Engineer: This site on Legionella 6,7-dimethyl-8-ribityllumazine synthase mixes greasy side chains with amides, hydroxyls and exposed backbone. How does a minibinder cover the grease without stranding the polar groups?

Target: MQNTALTTEDTSRVSSFSVAIIVGVFNREITQALQEGTITQLKNRGICEEDIMILEVPGAVEIPLVAQRLAASGKAEVIIALGSVIRGDTSHYDLVCNIASQGCLQVSLNYSLPVIFGLLTTENEEQAWDRLGGKYGHKGIELANAAIQMHQLLSQPPCKV

Starting binder: GKYDFTDEEYELIRAFKEEYGFSDEEYEFMLKQLAISKKKIEVDKEELVKNIYIVAYFWKMMQ

Computed backbone of the complex, before any changes:
Amino acid sequence: MQNTALTTEDTSRVSSFSVAIIVGVFNREITQALQEGTITQLKNRGICEEDIMILEVPGAVEIPLVAQRLAASGKAEVIIALGSVIRGDTSHYDLVCNIASQGCLQVSLNYSLPVIFGLLTTENEEQAWDRLGGKYGHKGIELANAAIQMHQLLSQPPCKV
Amino acid sequence: GKYDFTDEEYELIRAFKEEYGFSDEEYEFMLKQLAISKKKIEVDKEELVKNIYIVAYFWKMMQ
């Protein structure tokens, strides 16, 4: 019997649950496309529009603070963090990416709540657009599917634990 | 070991590594992040399992 690995590929419909999207609006054209693809996939999978909450922040470094406040509120079952960091657009690319990723992961662990990390970190804008419906598909689809998978997985114990 | 886990906790994390095929790089990242979390809050076995899934999916999204 084939081992089922952790995956972001699933198109089945699910029962709706509360999802919060925190979107950094730095590089707004890119982050809006990322947000739209994410929301479209969530709806395609059965998440009701009224269960999706959207919060905008200036950029990626502000995401962890808002994620922590939202997690503490108990109003979301899953958080999806969206943003775009392009190496040429910031003098501290590595610092921004590290702050956002480490902060979001620690919020997720501290509150036992999935925070799906959807920060596009690329060398240039063309690479970002390649992940938004270009040659590499749409990242928002992967993020929405991961949100659903994490919600499902955290409701079951593993077989061998 | 390198991190402050009991033998039982290490065995649990290693079992997930084998079951899901985590690379050595992913396994090391997971150990580090789980150890940081353990220092901040009390973690029982059920919570450790949940945290393993959280880190594994987070890693996948960063790739």

Analyst: Every structure and outcome here is a model's prediction of the interface, with nothing measured in a lab. Mutations are always in the binder, and residues numbered above 100 are always the target's. The binder starts with its second and third helices against the target helix bearing L105 and L109, and its first helix near the tail at V161.

Engineer: What does I36L+K50Y+F58Y do?

Analyst: It is predicted to be neutral, so the parent sequence stays. Y58 keeps the old phenylalanine's contacts with C104, L105 and F117, loses S101, and hydrogen bonds to the V115 backbone. Y50 adds P158 and a bond to the Q156 backbone, while L36 remains peripheral. The pose shifts and binder E47 loses its bond to S112, so gains and losses may cancel.

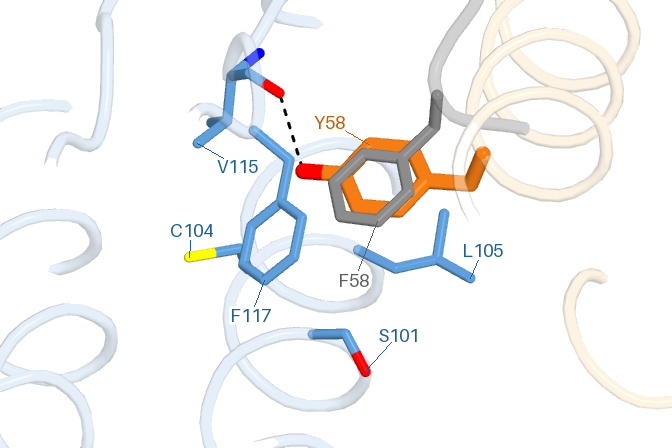
F58Y near target S101, C104, L105, V115 and F117, with the old side chain gray, the new one orange and target residues blue. These views use one predicted model apiece and draw its polar contacts as dashes; a bond that most other predictions lack is treated as absent in the text.

Engineer: And E19K+E47H+K60L?

Analyst: That design is expected to reduce affinity. L60 settles against target N3 and L6, but H47 drops the glutamate's hydrogen bond to S112. K19 also puts a positive charge near K160, which may be unfavorable.

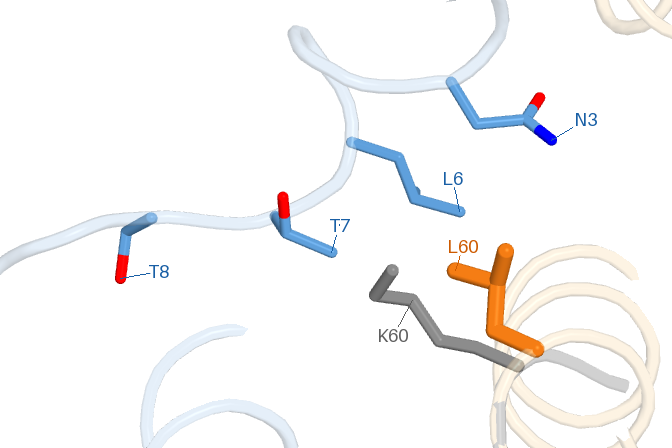
K60L near target N3, L6, T7 and T8.

Engineer: What about Y20K+V55E?

Analyst: The model finds it far less likely to bind and cannot place it reliably. Binder Y20 rests on target A5 and L6, and binder V55 on L109. Both hydrophobic contacts are handed to charged residues, which are probably costly to bury.

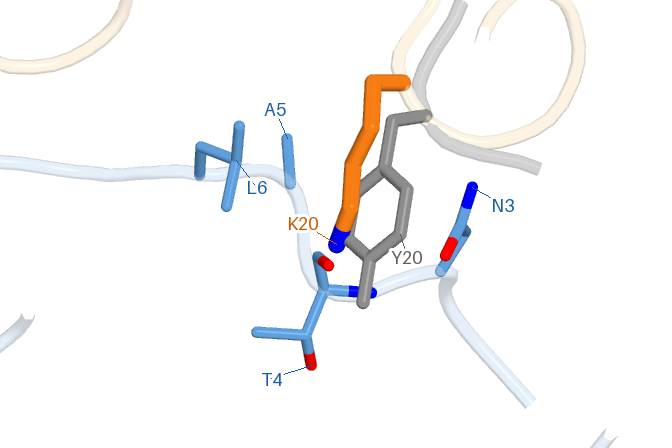
Y20K overlaid on the parent's pose, near target N3, T4, A5 and L6.

Engineer: How does L12K+V49A fare?

Analyst: It is predicted to be strongly deleterious. Binder L12 covers V161, which the lysine only grazes, and A49 loses the valine's light touch on P158. Weaker hydrophobic cover of the tail is a plausible cause.

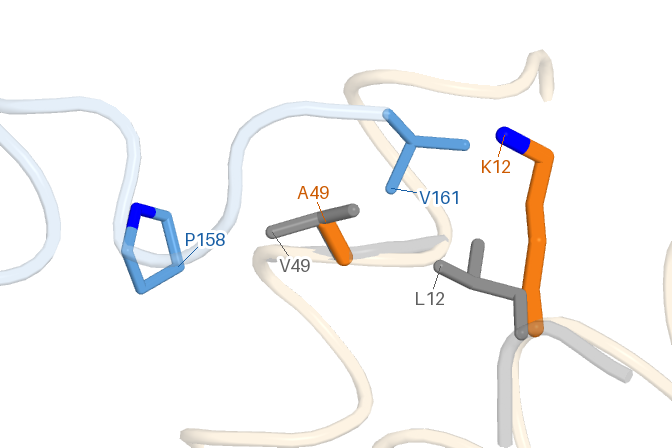
L12K and V49A near target P158 and V161.

Engineer: What happens with V49F+V55W?

Analyst: A large drop in affinity is expected. F49 reaches C159, but W55 makes less contact with L109 than valine does. The pose shifts and binder F29 and Q33 leave L105, suggesting that the added bulk unseats the helices.

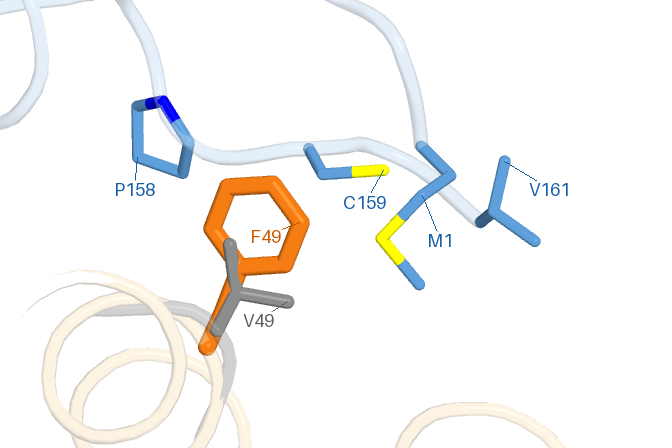
V49F near target M1, P158, C159 and V161.

Engineer: And Q33N+S37A?

Analyst: This is expected to enhance affinity, and it becomes the parent sequence. N33 keeps the contact with L105, though not the glutamine's bond to Q106. A37 meets L109 as serine does. The contacts show no obvious gain, but alanine favors helices and may suit a leucine neighbor better than a hydroxyl.

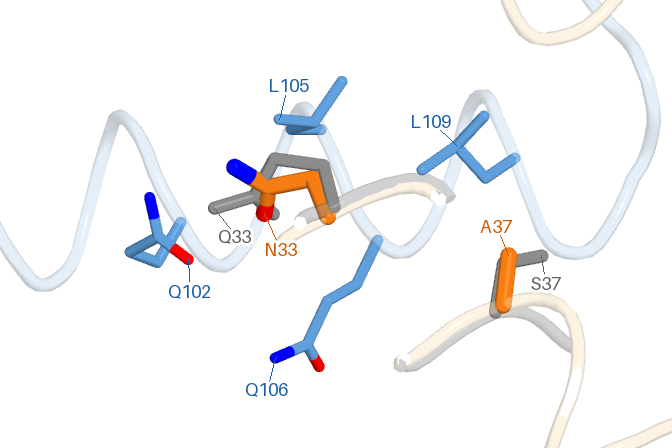
Q33N and S37A near target Q102, L105, Q106 and L109.

Engineer: What does K40N+V55A do to that parent?

Analyst: It is predicted to be beneficial and is carried forward. In the parent, binder K40 only brushes Q106 and N110, whereas N40 lies against N110 and hydrogen bonds to it. A55 eases away from L109, while binder I36 gains Q106 and K50 gains S112. The amide pairing, the smaller side chain or both may improve the fit.

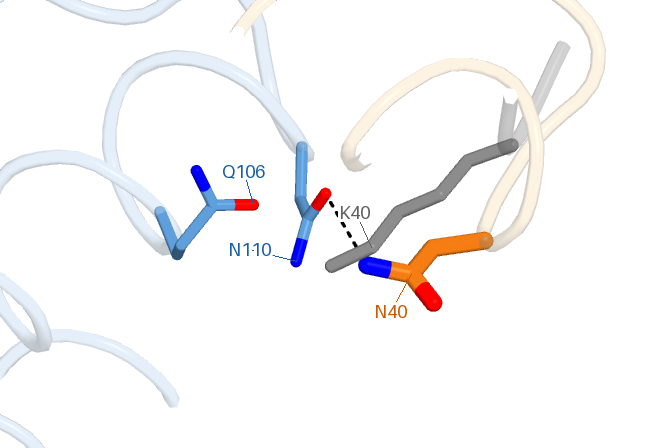
K40N near target Q106 and N110.

Engineer: How about I54V+F58L?

Analyst: Binding becomes much less likely, by the model, and no dependable pose emerges. Binder I54 sits among S108, L109, S112, L113 and L154, and F58 against C104, L105, V115 and F117. Shrinking both probably underfills the center of the interface, even though both stay hydrophobic.

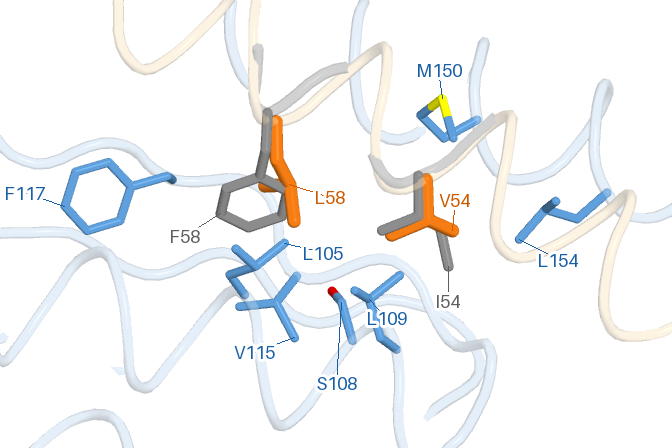
I54V and F58L near target L105, S108, L109, V115, F117, M150 and L154.

Engineer: And A37T+V49L+F58R?

Analyst: The prediction is strongly deleterious, with the binder's placement uncertain. Arginine brings charge to the nonpolar patch that binder F58 fills, making it the likeliest culprit. Larger residues at 37, beside L109, and at 49, near P157, could contribute.

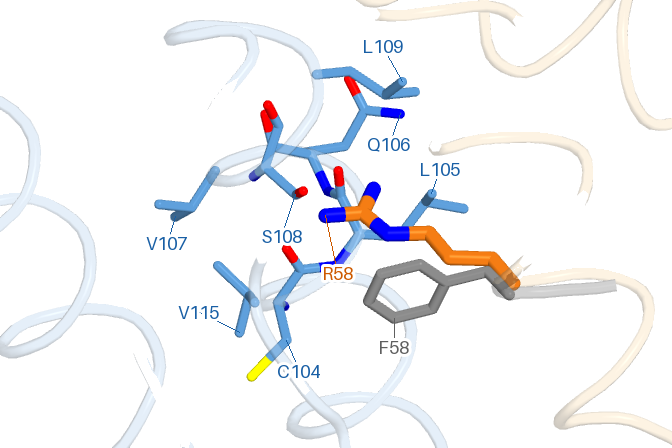
F58R overlaid on the parent's pose, near target C104, L105, Q106, V107, S108, L109 and V115.

Engineer: What comes of A37L+I41T+K50M?

Analyst: Affinity is expected to fall sharply. L37 adds N110 to its L109 contact, T41 withdraws from N110, and M50 trades S112 for L153 and P157. The pose moves, breaking binder N40's bond to N110 and F16's contact with V161. Leucine may be too large for position 37.

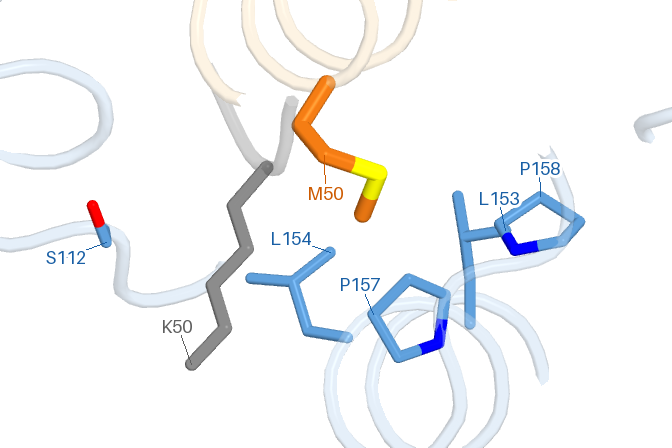
K50M near target S112, L153, L154, P157 and P158.

Engineer: What about V49P+A55V+M61L?

Analyst: It is far less likely to bind, by the model. V55 regains L109 and L61 engages I116 and A146, but P49 loses the valine's light contact with P157, and binder N51 loses its bonds to S112 and the L109 backbone. Since earlier parents tolerate V55, suspicion falls more on proline distorting the third helix.

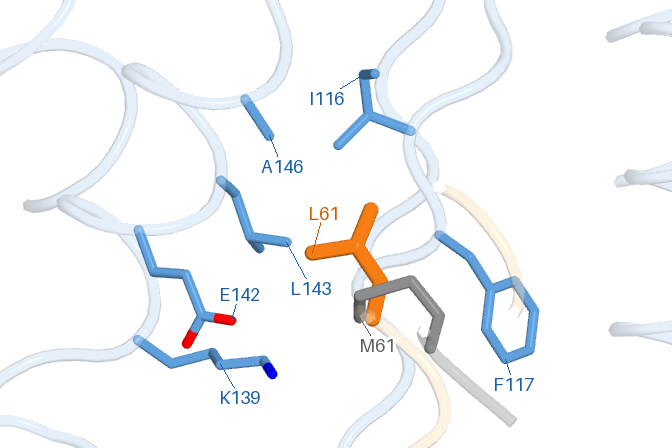
M61L near target I116, F117, K139, E142, L143 and A146.

Engineer: And E47T+F58W?

Analyst: The model makes this more likely to bind, so it is the new parent sequence. W58 keeps the phenylalanine's partners and extends to S101, while T47 has less contact with S112 than glutamate. Binder A15 and F16 also pick up V161 and C159. The larger ring plausibly fills its patch better, though the mutations are not separated.

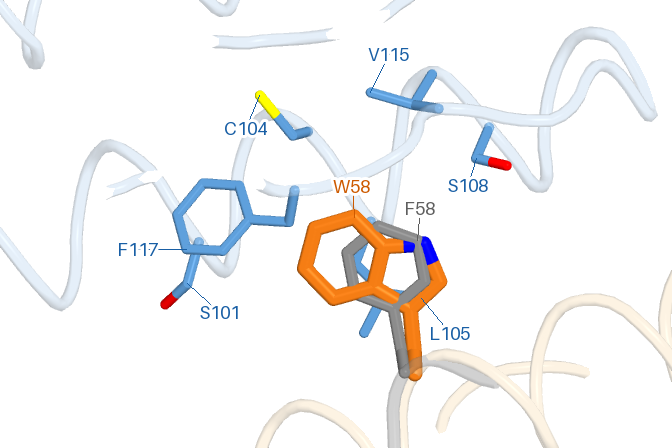
F58W near target S101, C104, L105, S108, V115 and F117.

Engineer: How does E19K+F29L do?

Analyst: It is expected to reduce affinity greatly. L29 no longer reaches L105 as phenylalanine does. K19 only skims the tail, and binder L12 and Y53 lose their hold on V161, P157 and P158. Both uncovering L105 and adding positive charge near K160 could matter.

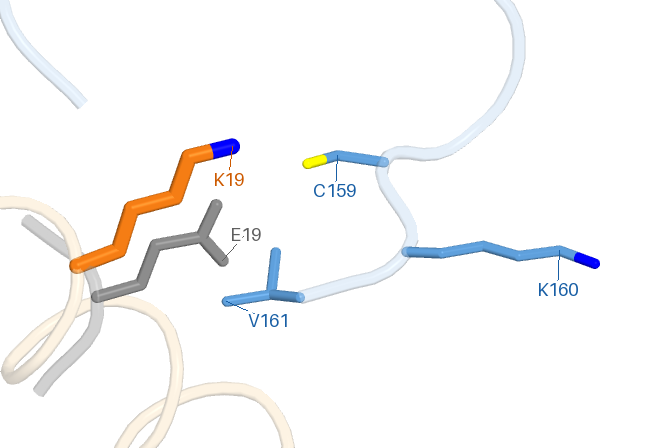
E19K near target C159, K160 and V161.

Engineer: What about N40S+Y57K?

Analyst: No real change in affinity is predicted, and the parent stays. S40 gives up the bond to N110. K57 loses the tyrosine's contact with I116 and bond to the F117 backbone, but keeps M150 and bonds to Q149. That new bond may compensate, and neither original side chain looks indispensable.

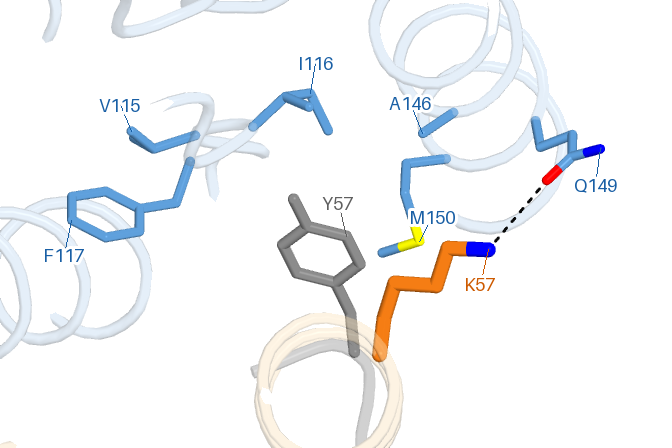
Y57K near target V115, I116, F117, A146, Q149 and M150.

Engineer: And N51D+W58Y?

Analyst: This design is predicted to be deleterious. D51 keeps the bond to S112 but loses the one to the L109 backbone, presumably because aspartate cannot donate to a carbonyl. Y58 bonds to the V115 backbone but covers less than tryptophan, losing S101. Binder N40 and I41 also come off N110.

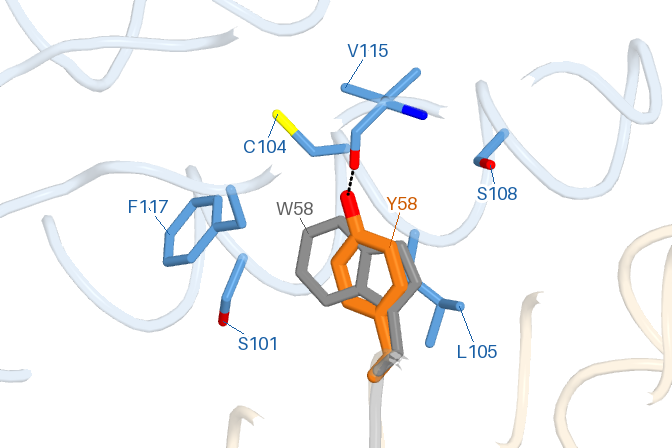
W58Y near target S101, C104, L105, S108, V115 and F117.

Engineer: What does L12I+E26Q+V43L give?

Analyst: It is expected to enhance affinity and replaces the parent sequence. I12 covers V161 as leucine does, and positions 26 and 43 have no stable target contact before or after. Elsewhere, binder N33 and I36 regain Q106, and Y53 bonds to the P158 backbone. The mutated residues' own contacts do not explain the gain, so it may be indirect.

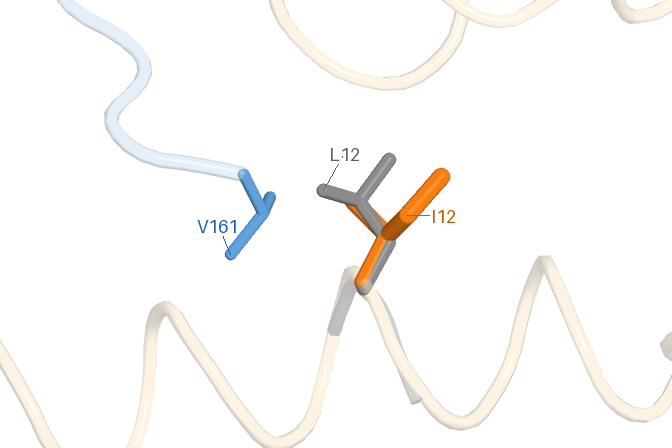
L12I near target V161.

Engineer: How about N40S+N51H?

Analyst: The model rates it much less likely to bind. S40 again loses the N110 bond, while H51 keeps the asparagine's bonds and presses against S112. Binder N33, I36 and K50 lose L105, Q106 and S112, respectively. Because N40S appears earlier in a neutral design, crowding by the histidine ring is the better guess.

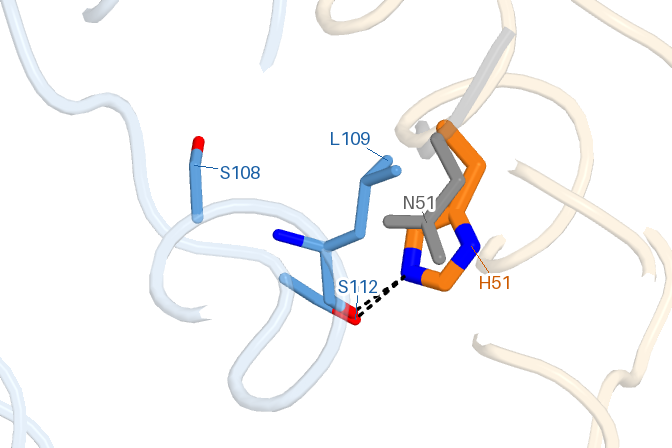
N51H near target S108, L109 and S112.

Engineer: And E19M+I54S+A55P?

Analyst: It is predicted to be severely deleterious, with no trustworthy placement. M19 cannot form the parent's salt bridge from E19 to K160. S54 puts a small hydroxyl where isoleucine meets L109, L113 and L154, and proline probably disrupts the helix next door.

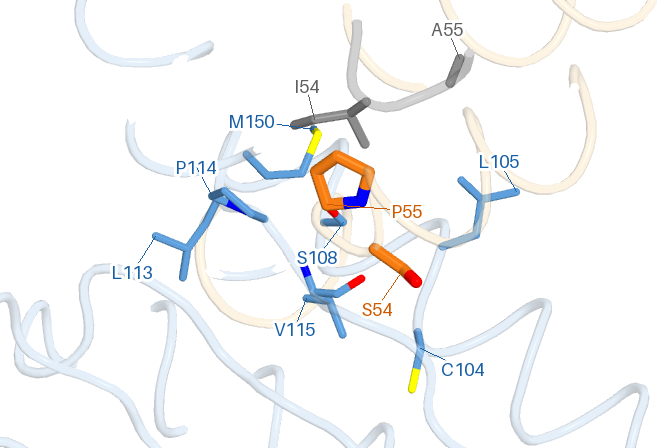
I54S and A55P overlaid on the parent's pose, near target C104, L105, S108, L113, P114, V115 and M150.

Engineer: Which design comes out best overall?

Analyst: The one carrying L12I+E26Q+Q33N+S37A+K40N+V43L+E47T+V55A+F58W. By the model, it is far more likely to bind than the start, and its interface is predicted with confidence.

Final binder: GKYDFTDEEYEIIRAFKEEYGFSDEQYEFMLKNLAIAKKNIELDKETLVKNIYIAAYWWKMMQ

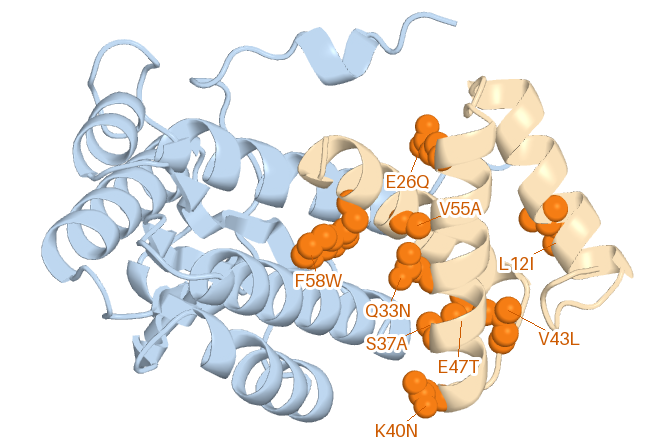
The final complex, with the target pale blue, the binder pale orange and side chains that differ from the start as orange spheres.

Engineer: So what does this target want from a binder?

Analyst: The predictions favor a well-filled hydrophobic center: a large aromatic at binder position 58, preferably tryptophan, against C104, L105, V115 and F117, isoleucine at 54 between L109 and L154, and phenylalanine at 29 over L105. Beside L109, they favor alanine at 37 and 55. At the polar edge, asparagine at 51 pairs with S112 and the L109 backbone, while N40 and Y57 seem more replaceable. Along the tail, the favored binder residues are I12 against V161, V49 and Y53 against P157, and E19 opposite K160.

Since the mutations come in groups, individual assignments remain inferences. The predictions argue against charge or lost volume in the center, bulk at 37, 51 or 55, lysine at 12 or 19, and proline in the third helix.